# Antibody Fv substitutions against a K Homology domain protein

The target was the K Homology domain-containing protein of Aegilops tauschii subsp. strangulata.

Target sequence: VETVQPGTPVRSPANNDAQESHTIGVADEHIGAVVGRAGRNITEIIQQASGTRIKISDRGDFIPGTSDRKVTITGTSEAIQAAEAMIMQRVTASQER

Starting Fv, with heavy (HC) and light (LC) chains each numbered sequentially: VH: QVQLVQSGAEVKKPGSSVKVSCKASGGTLSGSVVSWVRQAPGQGLEWMGWIFPSFGITNYAQKFQGRVIITADESSNTAYMELNSLKSEDTAVYYCAKLEHPDDDDPLDSYDIAFGIWGQGTMVTVSS VL: DIVLTQTPLSLPVSLGDQASISCRSSQSLLDSDGNTYLHWYLQKPGQSPKLLIYKASNRYSGVPDRFSGSGSGTDFTLKISRVEAEDLGVYFCSQDVDYSVLTFGAGTKLELK

Every structure and binding outcome described here was predicted by computation, not measured.

## CDR-H2 and its light-chain neighbors

With HC Phe55 to Leu, HC Gly56 to Trp and LC Tyr37 to Lys, the binder appeared to bind less tightly than the starting design. HC Phe55 had rested against target Ile42, Ile46 and Ile54, HC Gly56 had grazed target Ile56 and Asp58, and LC Tyr37 had lain against target Arg37. The candidate could not be placed reliably, and no single substitution could be blamed.

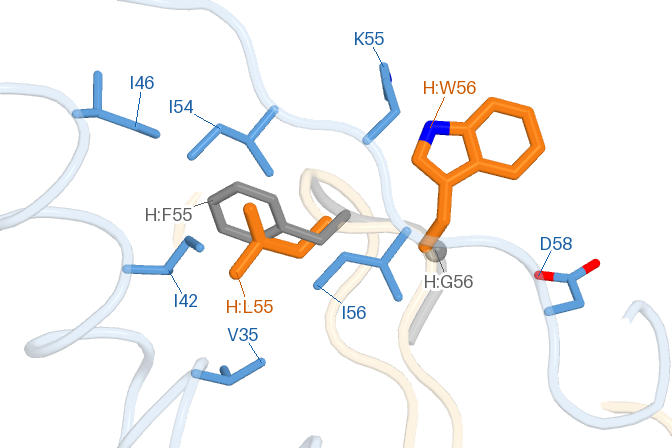
HC Phe55 to Leu and Gly56 to Trp, overlaid on the earlier pose near target Ile42, Ile46 and Ile56, with old side chains gray, new ones orange and target residues blue. The close-ups each come from a single predicted structure, whose polar contacts are dashed; the text counts only contacts that most of the models share.

With HC Ile57 to Val and HC Asn59 to Lys, the predicted complex seemed more loosely bound. HC Ile57 had covered target Val35 and Ile56, while HC Asn59 had brushed target Arg59. A lysine there might have repelled that arginine, but the pose was too uncertain to tell.

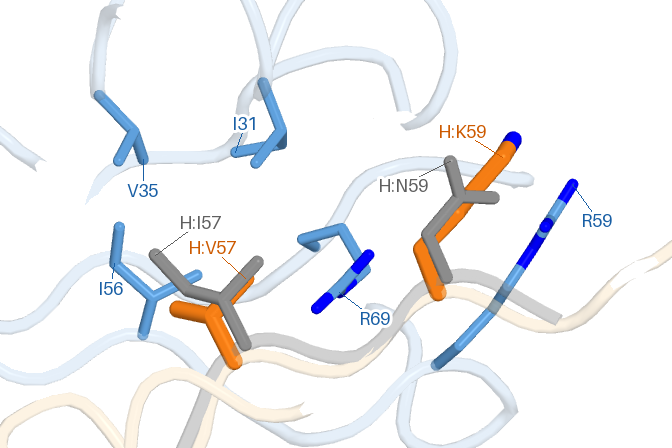
HC Ile57 to Val and Asn59 to Lys, overlaid on the earlier pose near target Val35, Ile56 and Arg59.

The variant with HC Phe55 to Lys and HC Ile57 to Thr was, by the model's reckoning, a weaker binder than the current lead, still the starting design. No dependable pose emerged. Both substitutions put polar groups where hydrophobic side chains had met target valine and isoleucines, probably a poor match.

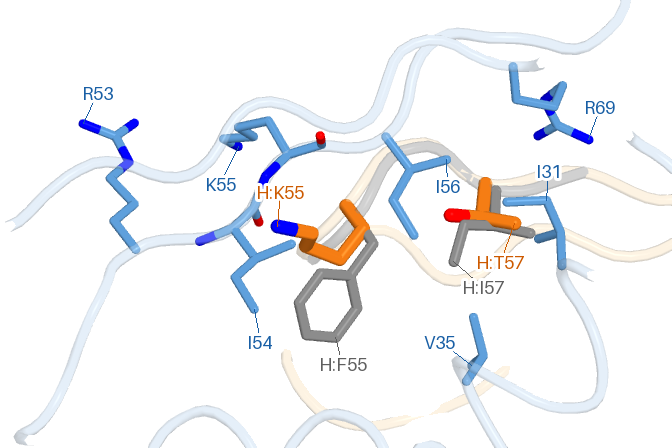
HC Phe55 to Lys and Ile57 to Thr, overlaid on the earlier pose near target Val35, Ile54 and Ile56.

HC Phe52 to Ile with LC Tyr99 to Phe gave a better predicted binder, which became the current lead. HC Phe52 had pressed against target Ala38 and Gly39, whereas isoleucine only skimmed these and Val35. LC residue 99, without its hydroxyl, shifted from target Gly32 and Val35 to Arg37. The smaller side chains may have let that loop settle differently, although their contributions were not separated.

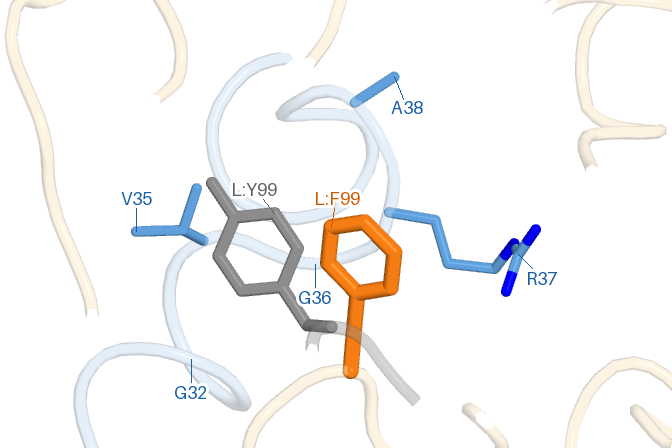
LC Tyr99 to Phe near target Gly32, Val35 and Arg37.

## Around target Arg37 and Arg40

When HC Tyr111 to Leu was modeled, the stability of the complex was essentially unaffected, and the lead was kept. Neither side chain held a consistent target contact. A hydrogen bond involving backbone appeared between LC Val97 and target Arg37, without evident benefit.

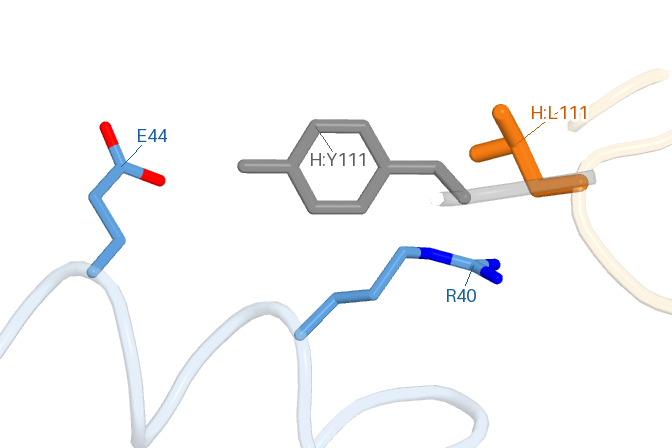
HC Tyr111 to Leu near target Arg40 and Glu44.

With HC Asn59 to Asp and LC Asp96 to Met, the binder was predicted to hold the target less tightly. HC Asn59 had lightly touched target Asp28 and Arg59, and LC Asp96 had formed a salt bridge and a backbone hydrogen bond with target Arg37. Methionine cannot supply that charge pairing, a plausible cause, though the candidate had no trustworthy pose.

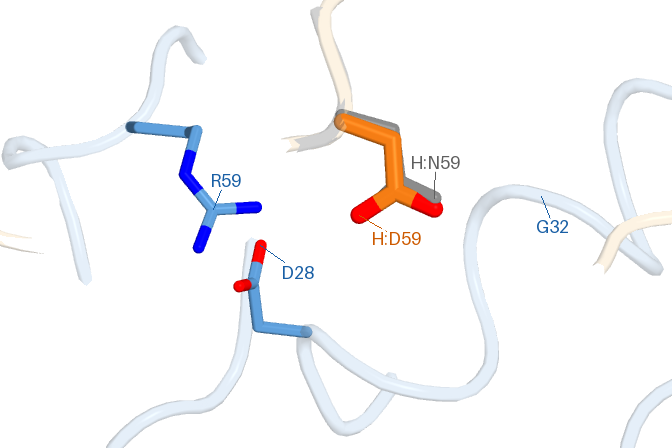
HC Asn59 to Asp, overlaid on the earlier pose near target Asp28 and Arg59.

With LC Phe99 to Ile, the modeled complex seemed just as tightly bound, so phenylalanine stayed. Isoleucine preserved the contact with target Arg37 and added Gly32 and Gly36, while LC Asp33 lost its salt bridge to target Arg40. An aromatic ring was apparently not essential here.

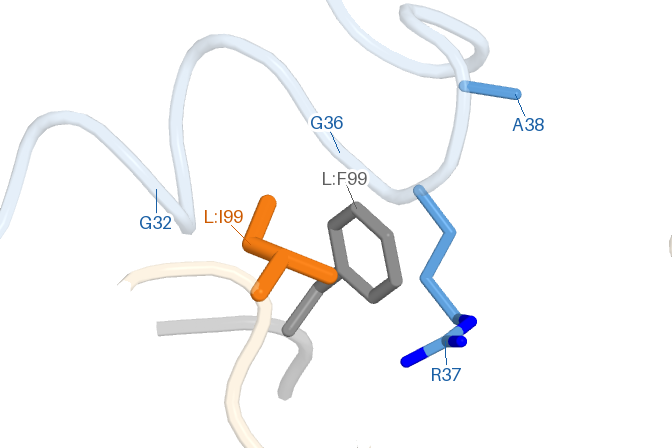
LC Phe99 to Ile near target Gly32, Gly36 and Arg37.

The LC Asp33 to Gly variant was computed to be about as good a binder as the current lead and was not adopted. Glycine gave up the salt bridge to target Arg40, but HC Asp112 formed one instead, possibly compensating.

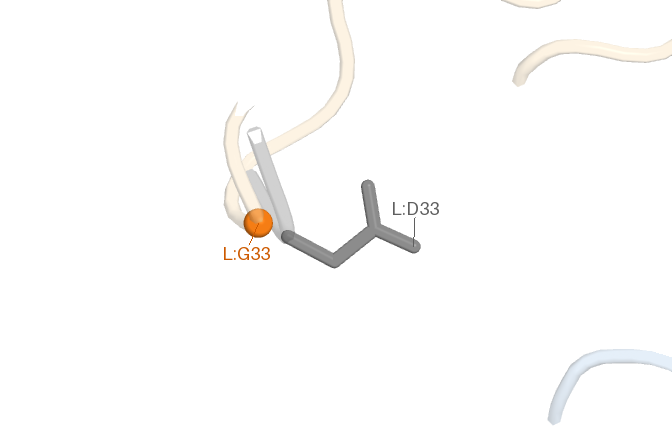
LC Asp33 to Gly, with the old binder overlaid on the new pose and no target residue close enough to draw.

HC Tyr111 to Phe with LC Asp33 to Asn brought no appreciable change in predicted binding, and the lead again stood. HC residue 111 still lacked a stable contact, and the neutral asparagine only grazed target Arg40. The LC Asp33 salt bridge thus looked dispensable.

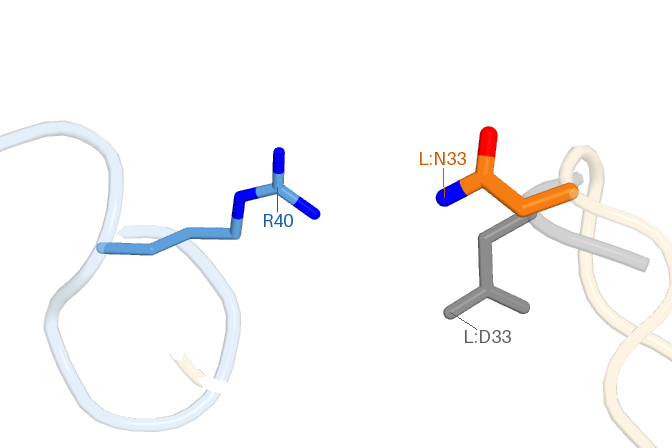
LC Asp33 to Asn near target Arg40, with the old binder overlaid on the new pose.

## The target strand and CDR-L3

When HC Ser54 to Ala and HC Ile57 to Val were modeled together, the complex was stabilized, and this candidate became the current lead. HC Ser54 had made no lasting contact, but the alanine formed a backbone hydrogen bond with target Lys55, and valine maintained the contacts with target Val35 and Ile56. HC Phe55 gained a main-chain hydrogen bond to the backbone of target Ile56, and HC Ile52 settled against target Ala38. The pair probably let CDR-H2 fit the strand more closely. Valine's presence here suggested that its earlier partner, HC Asn59 to Lys, had been the liability.

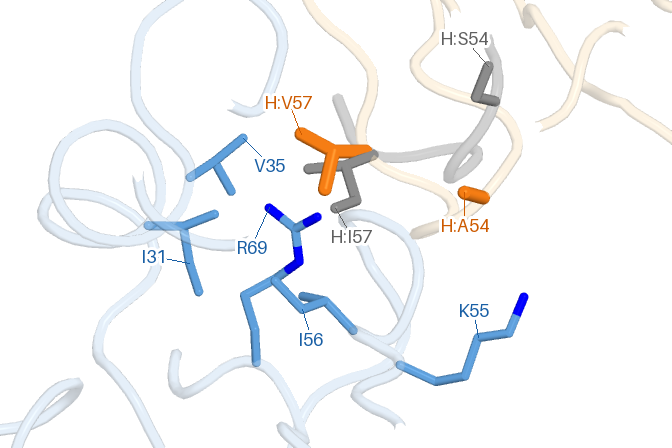
HC Ser54 to Ala and Ile57 to Val near target Val35, Lys55 and Ile56.

With LC Asp96 to Asn, the binder appeared in the prediction to bind less tightly. Asparagine retained the backbone hydrogen bond to target Arg37 but lost the salt bridge, and a new one from LC Asp31 did not make up the difference. Because the two side chains are similar in shape, the result pointed to the negative charge.

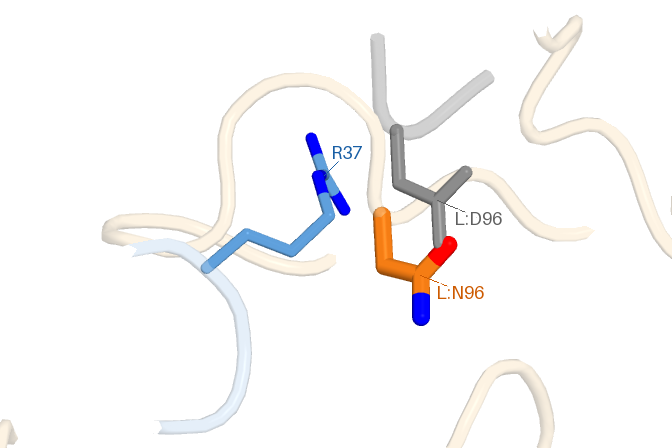
LC Asp96 to Asn beside target Arg37.

With HC Leu108 to Phe, LC Asp96 to Gln and LC Phe99 to Trp, the computed complex seemed more loosely bound. Glutamine likewise kept the hydrogen bond to target Arg37 without the salt bridge, while tryptophan met target Arg37 and Ala38 as phenylalanine had. HC residue 108 kept target Thr43 but lost Gln47, and HC Ile52 slipped off target Ala38. The missing charge was a likely contributor, but the other substitutions could not be cleared.

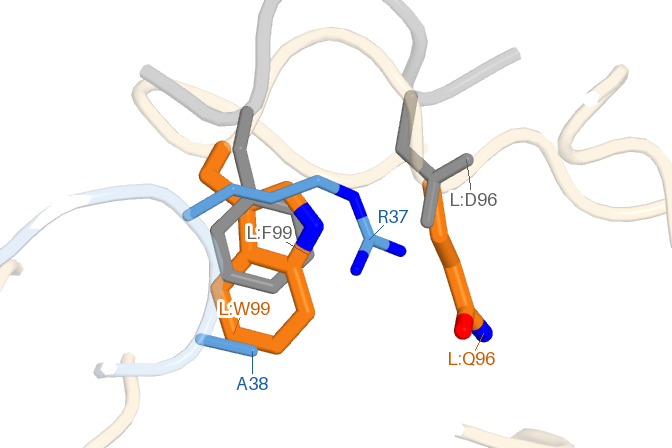
LC Asp96 to Gln and Phe99 to Trp near target Arg37 and Ala38.

## The heavy-chain loops

The HC His101 to Phe variant was predicted to be a stronger binder than the current lead and replaced it. Histidine had no persistent contact, and phenylalanine only brushed target Ala38. However, HC Phe55 now engaged target Ile54 and HC Tyr111 lay against target Arg40, so the more hydrophobic ring may have helped by repositioning the loops.

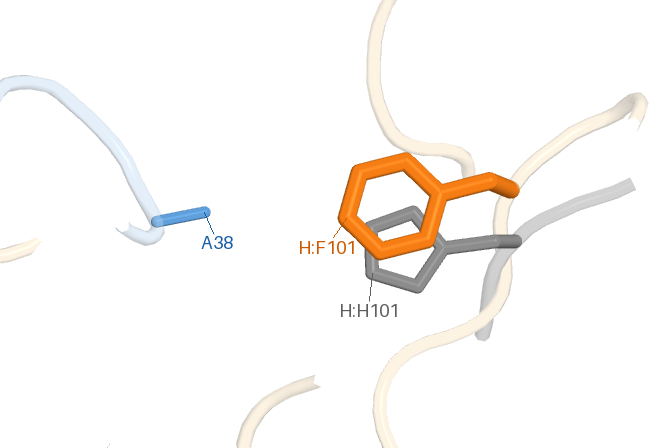
HC His101 to Phe beside target Ala38.

HC Gly56 to Arg produced a far worse predicted binder. Glycine had skimmed target Lys55, Ile56 and Asp58, and arginine made only glancing contact with target Ile56, Asp58 and Arg69. HC Pro53 lost its backbone hydrogen bond to target Lys55, and HC Phe55 lost both its contact with target Ile54 and its main-chain bond to Ile56. The loop probably needed glycine's small size or backbone freedom, consistent with the earlier tryptophan candidate.

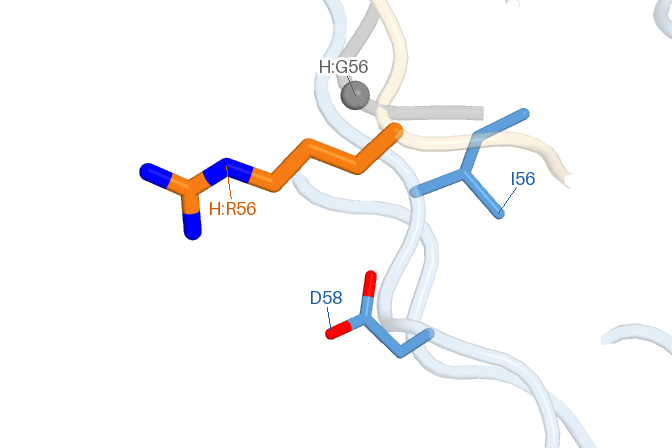
HC Gly56 to Arg near target Ile56 and Asp58.

When HC Leu108 to Asp was modeled, the complex was stabilized, and the substitution was carried forward. Leucine had by then been resting against target Glu44, whereas aspartate had no regular partner. HC Tyr111 gained contact with target Ala38, but the contacts did not clearly explain the improvement.

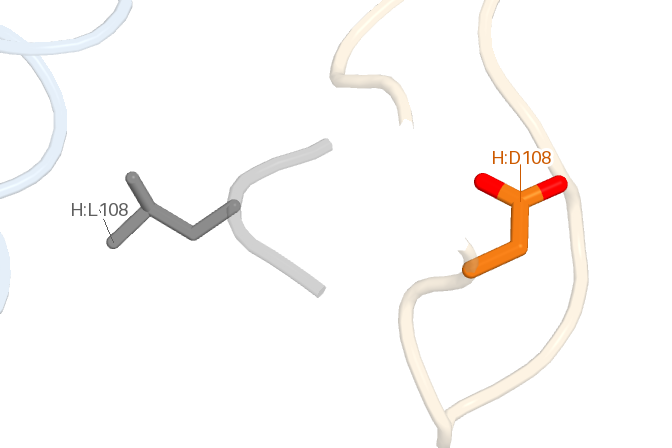
HC Leu108 to Asp, with the old binder overlaid on the new pose and no target residue close enough to draw.

With HC Leu29 to Ile, HC Gly31 to Leu and HC Pro102 to Ser, the binder was predicted to bind more tightly, and all three were retained. HC residues 29 and 102 had no consistent contacts before or after, while the new leucine just reached helical target Thr43, Ile46 and Gln47. HC Asp108 met target Gln47 and HC Asp112 formed a salt bridge with target Arg40, although HC Ile52 and Tyr111 left target Ala38. The gain could not be assigned to one substitution.

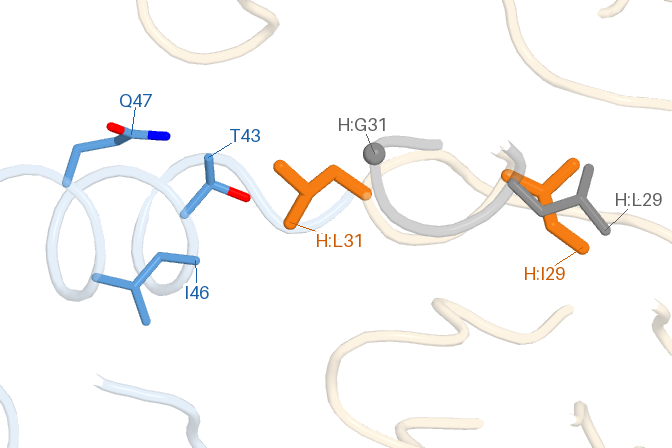
HC Gly31 to Leu and Leu29 to Ile, with target Thr43, Ile46 and Gln47.

## The interface as a whole

That candidate was the best overall, with a confidently modeled interface and far stronger predicted binding than the starting design. It carried HC Ile29, Leu31, Ile52, Ala54, Val57, Phe101, Ser102 and Asp108, plus LC Phe99.

Final sequence: VH: QVQLVQSGAEVKKPGSSVKVSCKASGGTISLSVVSWVRQAPGQGLEWMGWIIPAFGVTNYAQKFQGRVIITADESSNTAYMELNSLKSEDTAVYYCAKLEFSDDDDPDDSYDIAFGIWGQGTMVTVSS VL: DIVLTQTPLSLPVSLGDQASISCRSSQSLLDSDGNTYLHWYLQKPGQSPKLLIYKASNRYSGVPDRFSGSGSGTDFTLKISRVEAEDLGVYFCSQDVDFSVLTFGAGTKLELK

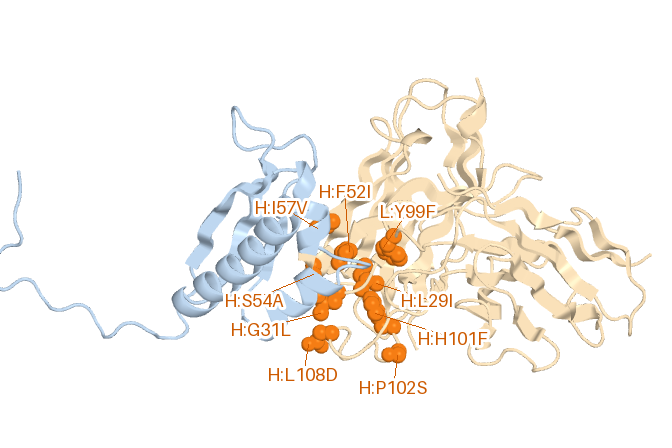
The final complex, with the target pale blue, the binder pale orange and side chains differing from the start as orange spheres.

The predictions favored hydrophobic side chains against target Val35, Ile42, Ile46, Ile54 and Ile56, supplied by HC Phe55 and Val57. They also favored a compact CDR-H2, with HC Ala54 and Gly56, making backbone hydrogen bonds to target Lys55 and Ile56, while framework HC Glu74 paired with that lysine's charge.

In the target's loop, Arg37 was best served by a negative charge at LC Asp96, supported by LC Tyr37, Val97 and Phe99 and by HC Asp112, which also bridged to target Arg40. Target Ala38 took nonpolar cover from HC Val33, HC Phe101 and LC Phe99. LC residues 33 and 99 and HC residue 111 tolerated some variation.

The predictions argued most clearly against a bulky residue at HC 56 or a neutral one at LC 96. Replacing HC Phe55 or Asn59 was also disfavored, though only ever in combination with other substitutions.